Mutating a helical minibinder against the ribonuclease VapC

The surface this binder covered on VapC, a bacterial ribonuclease, was mostly helical, with a strip of aromatic and aliphatic side chains bordered by acidic and basic ones. All the structures and outcomes here came from computer prediction, and none was checked by experiment.

Target sequence: MIVVDTSVWIDWFQNKSTPQVTTLDDIGDLTDVLIGDIILLEILQGERSDKLAAAIHSRLKRFGFVPMLTPELAVKAAANYRKLRGLGKTVRKTADLIIGTYCIEHGHKLLQNDRDFQPMADHLGLQLA

Starting binder, 63 residues: LKGYVIRLDRYEFTIMINKFHLNEAIERGEGNSAYGRMLRAEIAILEAEAAETERIIARLRAQ

Structure prediction before any mutation:
Amino acid sequence: MIVVDTSVWIDWFQNKSTPQVTTLDDIGDLTDVLIGDIILLEILQGERSDKLAAAIHSRLKRFGFVPMLTPELAVKAAANYRKLRGLGKTVRKTADLIIGTYCIEHGHKLLQNDRDFQPMADHLGLQLA
Amino acid sequence: LKGYVIRLDRYEFTIMINKFHLNEAIERGEGNSAYGRMLRAEIAILEAEAAETERIIARLRAQ
């Protein structure tokens, strides 16, 4: 499965021409695309209008929604943070730490345009799309 | 169908968002401003792209 990060969704909505938008368009099966609940939160919190946020939410239902954060995943994400810190690396955003850890634990690829994920790819086995 | 189905979704999604912003501009009395005209032009282009993409998908599925 492929998890698509918030920054790629925003560029996709804005009809931007980026390599990541092209990669998303080229996924042949909608059912291979996952939207994590934390990613959905980030997409929708950026909208000022309740009406537009509801419309965006409704149309995103064509992709798969998954819950990302559980107590079990939180423990693993915290351990990953400590591992990176021991290597002199950090993931600055807690949401990115959770998203990256979710992808590692479920064997998913992450489609992203945010170098906050790079330490997890370099050191923790995060697969980038 | 690679490269067409999700691309069509992108066109339709962008059309929805641009129409929302156009309606807001109209409500502010800015529907005929430079911004309002830009949104109308973008919607027209995207609608043409979506229609062409739909025709391609239909042709591939008929094969």
């Amino acid at each position: 499965m492929i998890v698509v990060d918030t920054s790629v969704w925003i560029d996709w909505f804005q009809n931007k021409s980026t390599p990541q938008v092209t990669t998303l368009d080229d996924i042949g099966d909608l059912t291979d695309v996952l939207i994590g609940d934390i990613i959905l939160l980030e997409i929708l919190q950026g909208e000022r209008s309740d009406k537009l946020a509801a419309a965006i939410h409704s149309r995103l239902k064509r992709f798969g929604f998954v819950p990302m954060l559980t107590p079990e995943l939180a423990v693993k994400a915290a351990a990953n943070y400590r591992k990176l810190r021991g290597l002199g690396k950090t993931v600055r955003k807690t949401a990115d730490l959770i998203i990256g850890t979710y992808c590692i634990e479920h064997g998913h690829k992450l489609l992203q345009n945010d170098r906050d994920f790079q330490p997890m790819a370099d050191h923790l086995g995060l697969q980038l799309a | 169908l690679k490269g067409y189905v999700i691309r069509l979704d992108r066109y339709e999604f962008t059309i929805m968002i641009n129409k929302f912003h156009l309606n807001e501009a109209i409500e502010r009395g800015e529907g005929n401003s430079a911004y309002g005209r830009m949104l109308r032009a973008e919607i027209a282009i995207l609608e043409a792209e979506a229609a062409e993409t739909e025709r391609i998908i239909a042709r591939l599925r008929a094969q």

The binder lay against the target along its first helix. Near one end, binder I6 sat among target W12, L24, D25, I27, L30 and F63, and binder R10 reached target D25 and N15. Further along, binder F13, M16, I17 and F20 covered a patch that included target F13, L52 and I56. Both chains had an F13, so I specify which one I mean. Each variant was compared with the parent sequence, meaning the best design up to that point.

The binder bearing E12R was predicted to perform like the parent sequence. Binder E12, on the first helix, had formed a salt bridge with target R59, whereas the arginine only grazed that residue. Reversing the charge brought no clear penalty, which suggested that the bridge contributed little. The mutation was not kept.

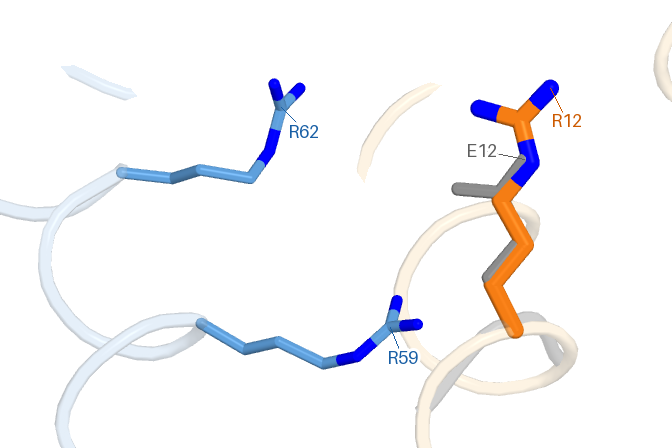
Binder mutation E12R near target R59 and R62, with the old side chain in gray, the new one in orange and target residues in blue. Dashes in these pictures mark polar contacts in a single prediction; the text goes by what most predictions agree on, which may be fewer bonds.

The R7K form was modelled as gripping the target just as tightly. Lysine rested against target D25 as the first-helix arginine had. Both are long and positively charged, so either plausibly suited this acidic neighbor. R7 stayed.

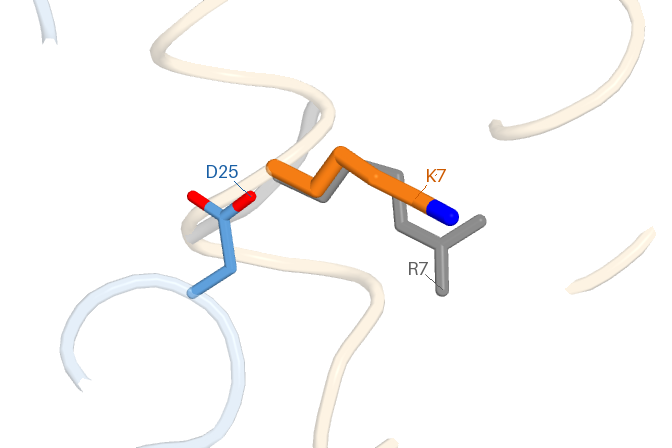
Binder mutation R7K beside target D25.

Swapped into the parent sequence, G3K impaired predicted binding. Binder G3, in the loop before the first helix, had only brushed target D25 and D26, while lysine leaned on D26. Salt bridges appeared from binder K2 to target D29 and from binder D9 to target R59, and binder L46 met target N15. However, binder I6 lost target L24. That loss, or the loss of glycine's backbone freedom, may have outweighed the gains, and G3 was retained.

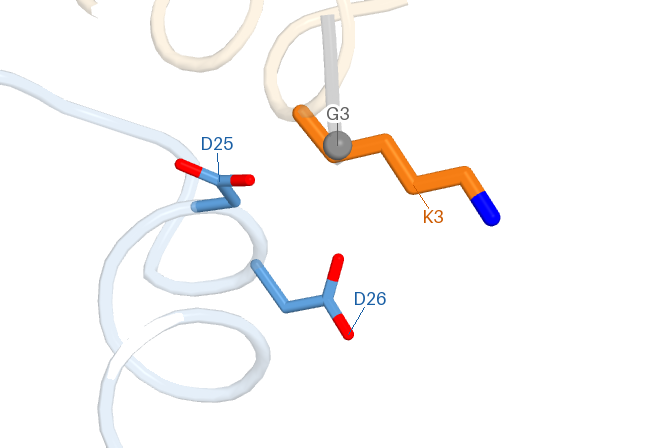
Binder mutation G3K with target D25 and D26.

The E12D variant was expected to bind on par with the parent sequence. Aspartate kept the negative charge but, being shorter by one carbon, hardly reached target R59. Losing the salt bridge again seemed to cost little, and the parent went unchanged.

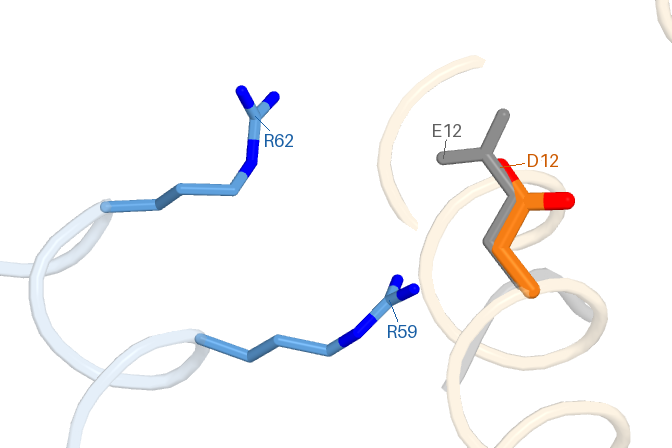
Binder mutation E12D near target R59 and R62.

With L46R, the computed result was no net effect on binding. This position, on the binder's second helix, made only glancing contact with target N15 as either leucine or arginine. The added charge found no partner on the target, and it was not adopted.

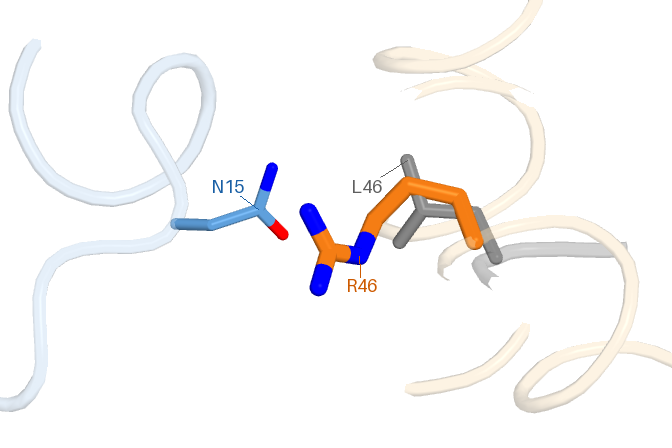
Binder mutation L46R near target N15.

The I6Y variant was predicted to bind far less tightly than the parent sequence. Tyrosine kept the isoleucine's contacts with target D25, I27 and L30, added G28 and hydrogen bonded to the backbone of D29 and L30, but it gave up W12, L24 and F63. Binder R7 also lost target D25, although binder T14 and L46 gained contacts with target F13 and N15, respectively. The ring apparently did not fit the hydrophobic pocket, and polar bonds at the rim were a poor trade. I6 stayed.

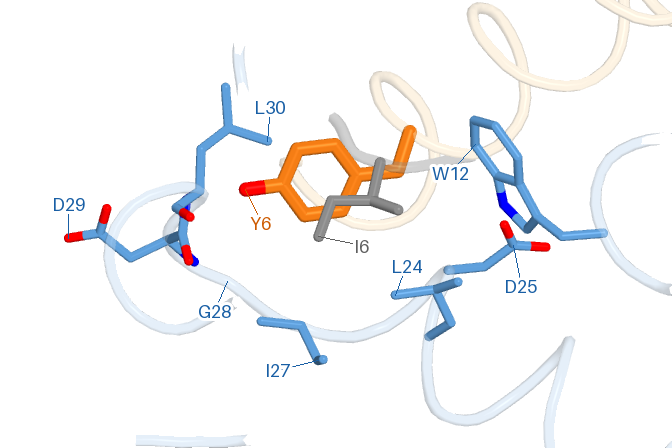
Binder mutation I6Y among target W12, L24, D25, I27, G28, D29 and L30.

The binder bearing R10N fell far short of the parent sequence in the predictions. From the first helix, R10 had lain against target W12 and V21, hydrogen bonded to N15 and formed a salt bridge with D25. Asparagine has neither that reach nor that charge. The variant could not be placed reliably on the target, so its contacts were unknown, and it was dropped.

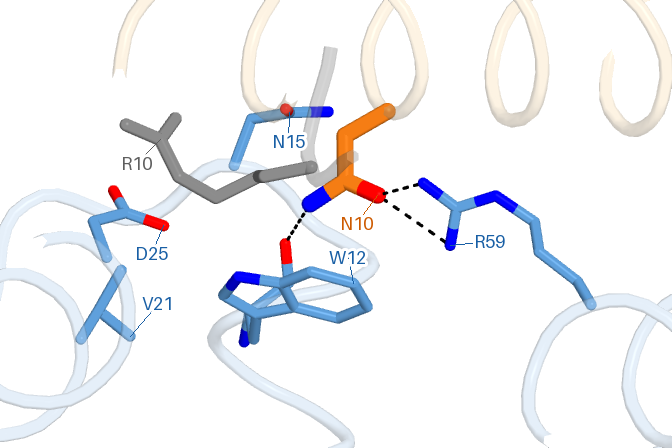
Binder mutation R10N with target W12, N15, V21, D25 and R59.

The R7N form had a far weaker predicted grip on the target. Asparagine still touched target D25, but binder I6 lost target W12 and L24, and binder R10 lost V21. Binder K2 and R10 picked up contacts with target D29 and D25, respectively. Since lysine had been tolerated, a long, positive side chain here probably helped seat this end of the helix. R7 was kept.

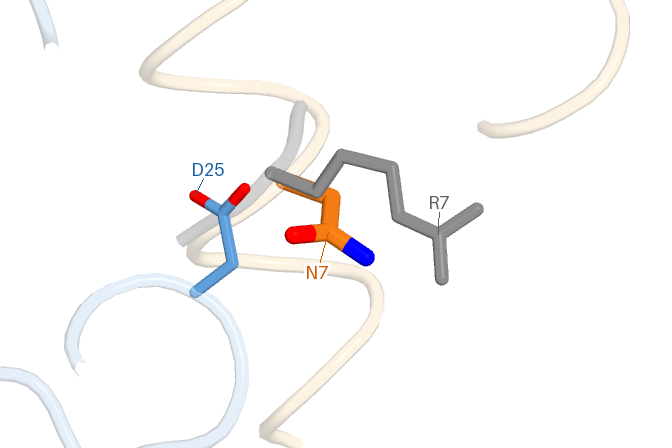
Binder mutation R7N beside target D25.

Introducing T14V boosted predicted binding. Binder T14, midway along the first helix, had hydrogen bonded to the backbone of target F13. Valine is about the same size, with a methyl in place of the hydroxyl, and it nestled against target F13 and N15. Nonpolar contact seemed to be worth more here than a hydrogen bond that water could also supply. This variant became the parent sequence.

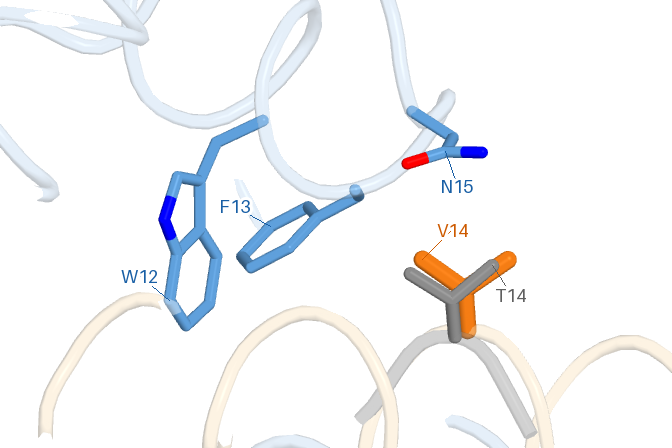
Binder mutation T14V with target W12, F13 and N15.

The E12Q variant was expected to match the new parent sequence in binding. Neutral glutamine lost the salt bridge and made only faint contact with target R59. Positive, negative and neutral replacements had now all fared alike, pointing to a permissive position. E12 remained.

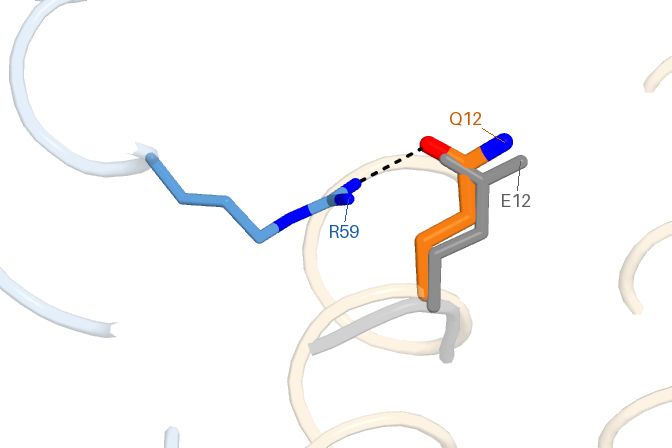
Binder mutation E12Q near target R59.

The binder was next changed by R10Y, and a large impairment of binding was predicted. No trustworthy arrangement of the complex emerged, so there were no new contacts to examine. Tyrosine could offer bulk and a hydrogen bond, but no salt bridge to target D25. Taken with R10N, this suggested that the site needed arginine's charge, its flexible length or both. The mutation was discarded.

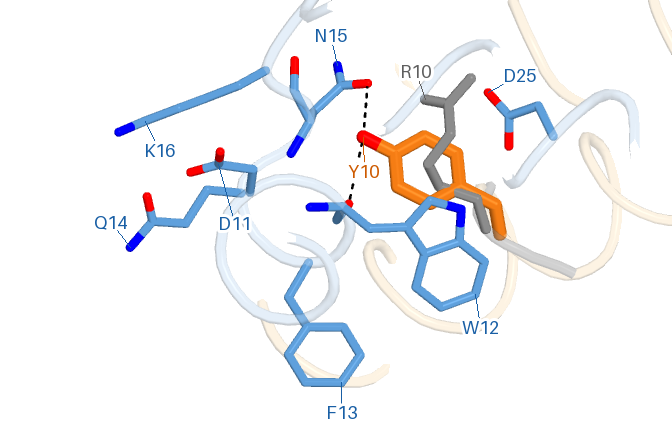
Binder mutation R10Y with target D11, W12, F13, Q14, N15, K16 and D25.

The I6F variant was computed to bind much less tightly than the parent sequence. Phenylalanine kept target W12, L24, D25, L30 and F63 but lost I27, while binder D9 left target W12 and gained a salt bridge with R59. These modest shifts did not fully explain so large a drop. With both aromatic replacements faring badly, the pocket probably favored a compact aliphatic shape, and I6 was retained.

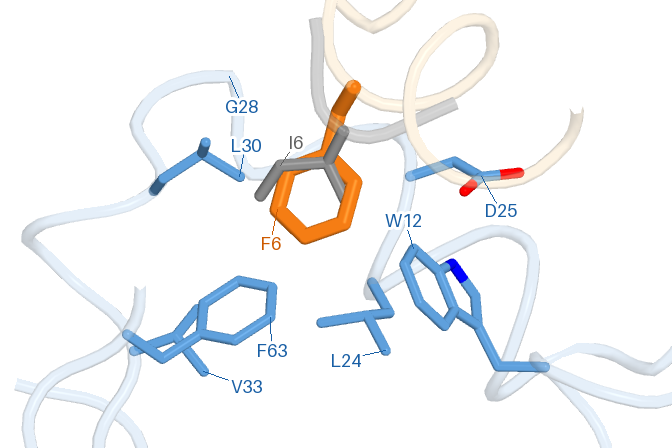
Binder mutation I6F among target W12, L24, D25, G28, L30, V33 and F63.

The binder bearing D9A was predicted to outperform the parent sequence. Binder D9, on the first helix, had touched target W12 and formed a salt bridge with R62. Alanine kept the W12 contact, and binder E12 switched its salt bridge from target R59 to R62. A methyl group may have suited the tryptophan better than a partly buried carboxylate, and alanine also favors helices. The parent sequence now carried D9A/T14V.

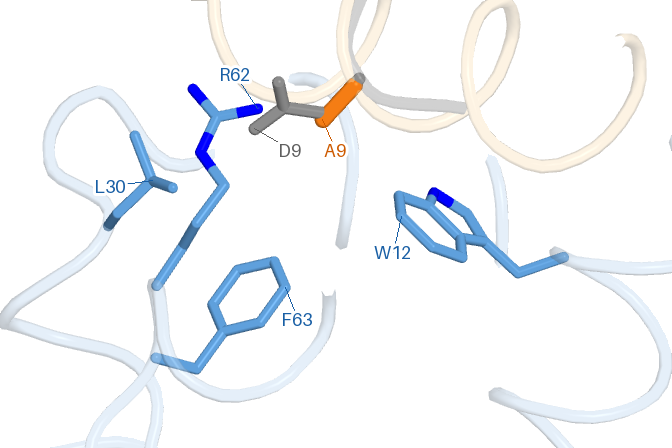
Binder mutation D9A with target W12, L30, R62 and F63.

The H21N form held the target about as tightly as the parent sequence in the predictions. Binder H21, further along the first helix, had skimmed target L52, while asparagine hydrogen bonded to target R48. A bond at the edge of the interface, probably in competition with water, brought no clear gain, so H21 stayed.

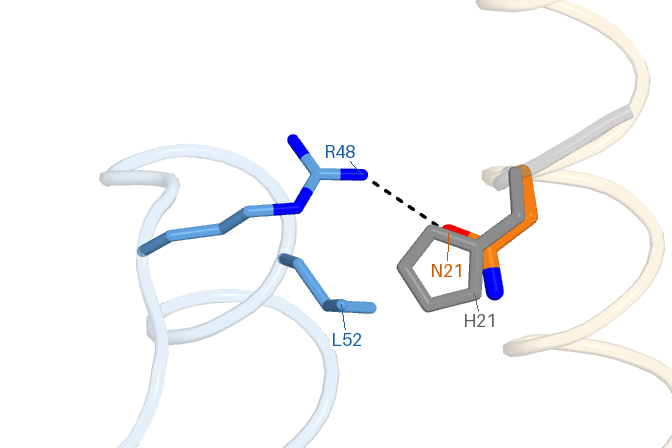
Binder mutation H21N near target R48 and L52.

Swapped into the parent sequence, F13K severely impaired predicted binding. Binder F13 had sat in the middle of the interface against target W12, F13, I56, R59 and L60. The lysine variant had no dependable bound position from which to read contacts. A positive charge in a largely hydrophobic site next to target R59 was a likely cause, and the mutation was dropped.

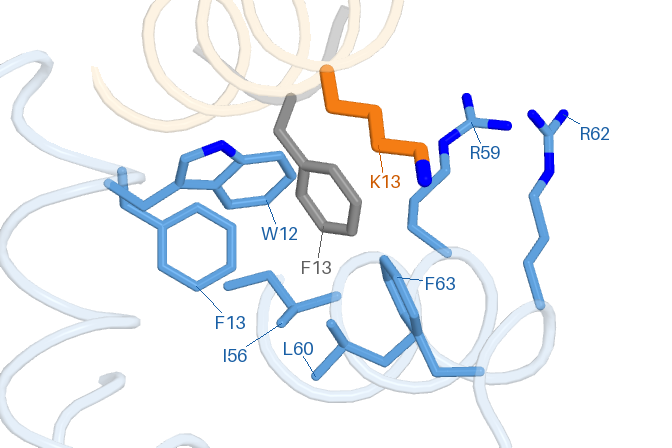
Binder mutation F13K among target W12, F13, I56, R59, L60, R62 and F63.

The F13Y variant was expected to show weaker binding than the parent sequence. Tyrosine kept target F13 and I56 but lost W12, R59 and L60. Binder V14 and I17 both came away from target F13, with I17 meeting L52 and I56 instead. The site may have had no room for the extra hydroxyl on an already large ring. The parent was unchanged.

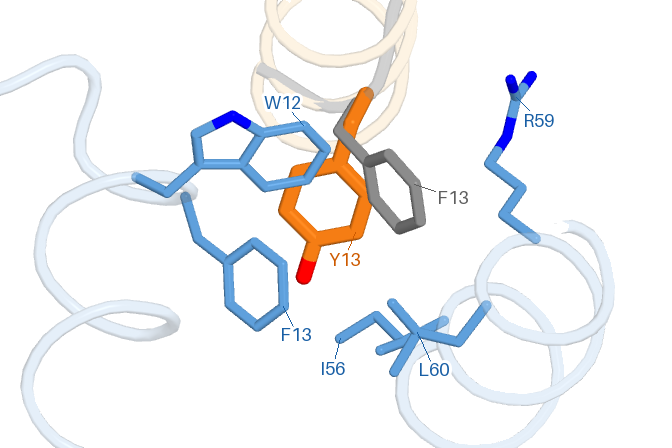
Binder mutation F13Y among target W12, F13, I56, R59 and L60.

The reversion V14T led to a computed impairment of binding. Threonine regained its hydrogen bond to the backbone of target F13 and still touched N15, but lost valine's close fit against F13. The preference for the nonpolar side chain thus held with D9A present too, and V14 stayed.

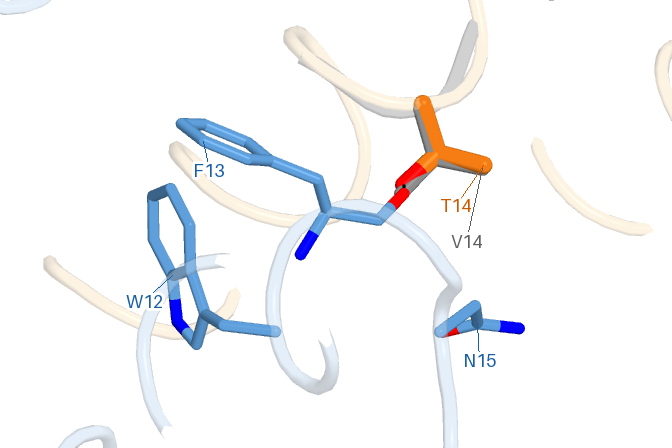
Binder mutation V14T with target W12, F13 and N15.

The F13S variant was predicted to bind more tightly than the parent sequence. Of the phenylalanine's partners, serine kept only target F13, while binder I17 gained target I56 without leaving F13. The contacts alone did not explain the gain, particularly as I17 had also reached I56 in F13Y. One reading that fit lysine and tyrosine too was a crowded site, which tolerated phenylalanine, penalized large polar groups and let the helix settle with a small residue. F13S was carried forward.

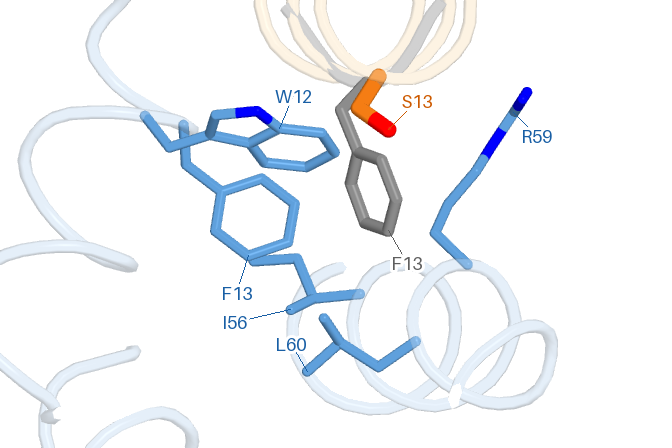
Binder mutation F13S among target W12, F13, I56, R59 and L60.

The binder bearing E42K was modelled as performing like the parent sequence. Neither glutamate nor lysine at this second-helix position made lasting contact with the target, so the charge reversal presumably had little to act on. It was not kept.

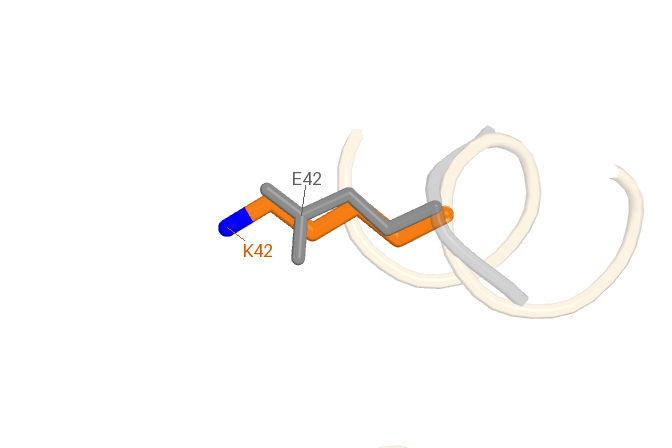
Binder mutation E42K, with no target residue close enough to be drawn.

The best design overall was D9A/F13S/T14V. It was predicted to bind far better than the starting binder, and its interface was modelled with confidence.

Final binder: LKGYVIRLARYESVIMINKFHLNEAIERGEGNSAYGRMLRAEIAILEAEAAETERIIARLRAQ

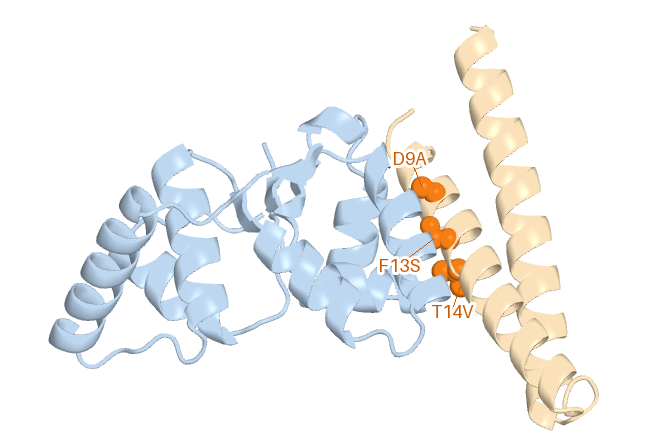
The final complex, with the target in pale blue, the binder in pale orange and the side chains that differ from the start as orange spheres.

For this target, the predictions favored a helix anchored by three binder positions: isoleucine at 6 in the pocket around target W12, L24, I27, L30 and F63; arginine or lysine at 7 beside target D25; and arginine at 10, spanning target W12, N15, V21 and D25. Facing target W12 and F13, they favored small side chains, with alanine at binder position 9, serine at 13 and nonpolar valine at 14. Binder V5, M16, I17 and F20 extended the hydrophobic contact to target L30, I56, F13 and L52, though these were never mutated. Binder positions 12, 21, 42 and 46 tolerated the replacements tried.

The choices to avoid, by the same predictions, were aromatic rings at binder position 6, asparagine at 7, asparagine or tyrosine at 10, lysine or tyrosine at 13, and lysine in place of G3. Extra salt bridges and hydrogen bonds at the rim were a poor guide to predicted binding, and a good fit against the target's hydrophobic strip appeared to matter more.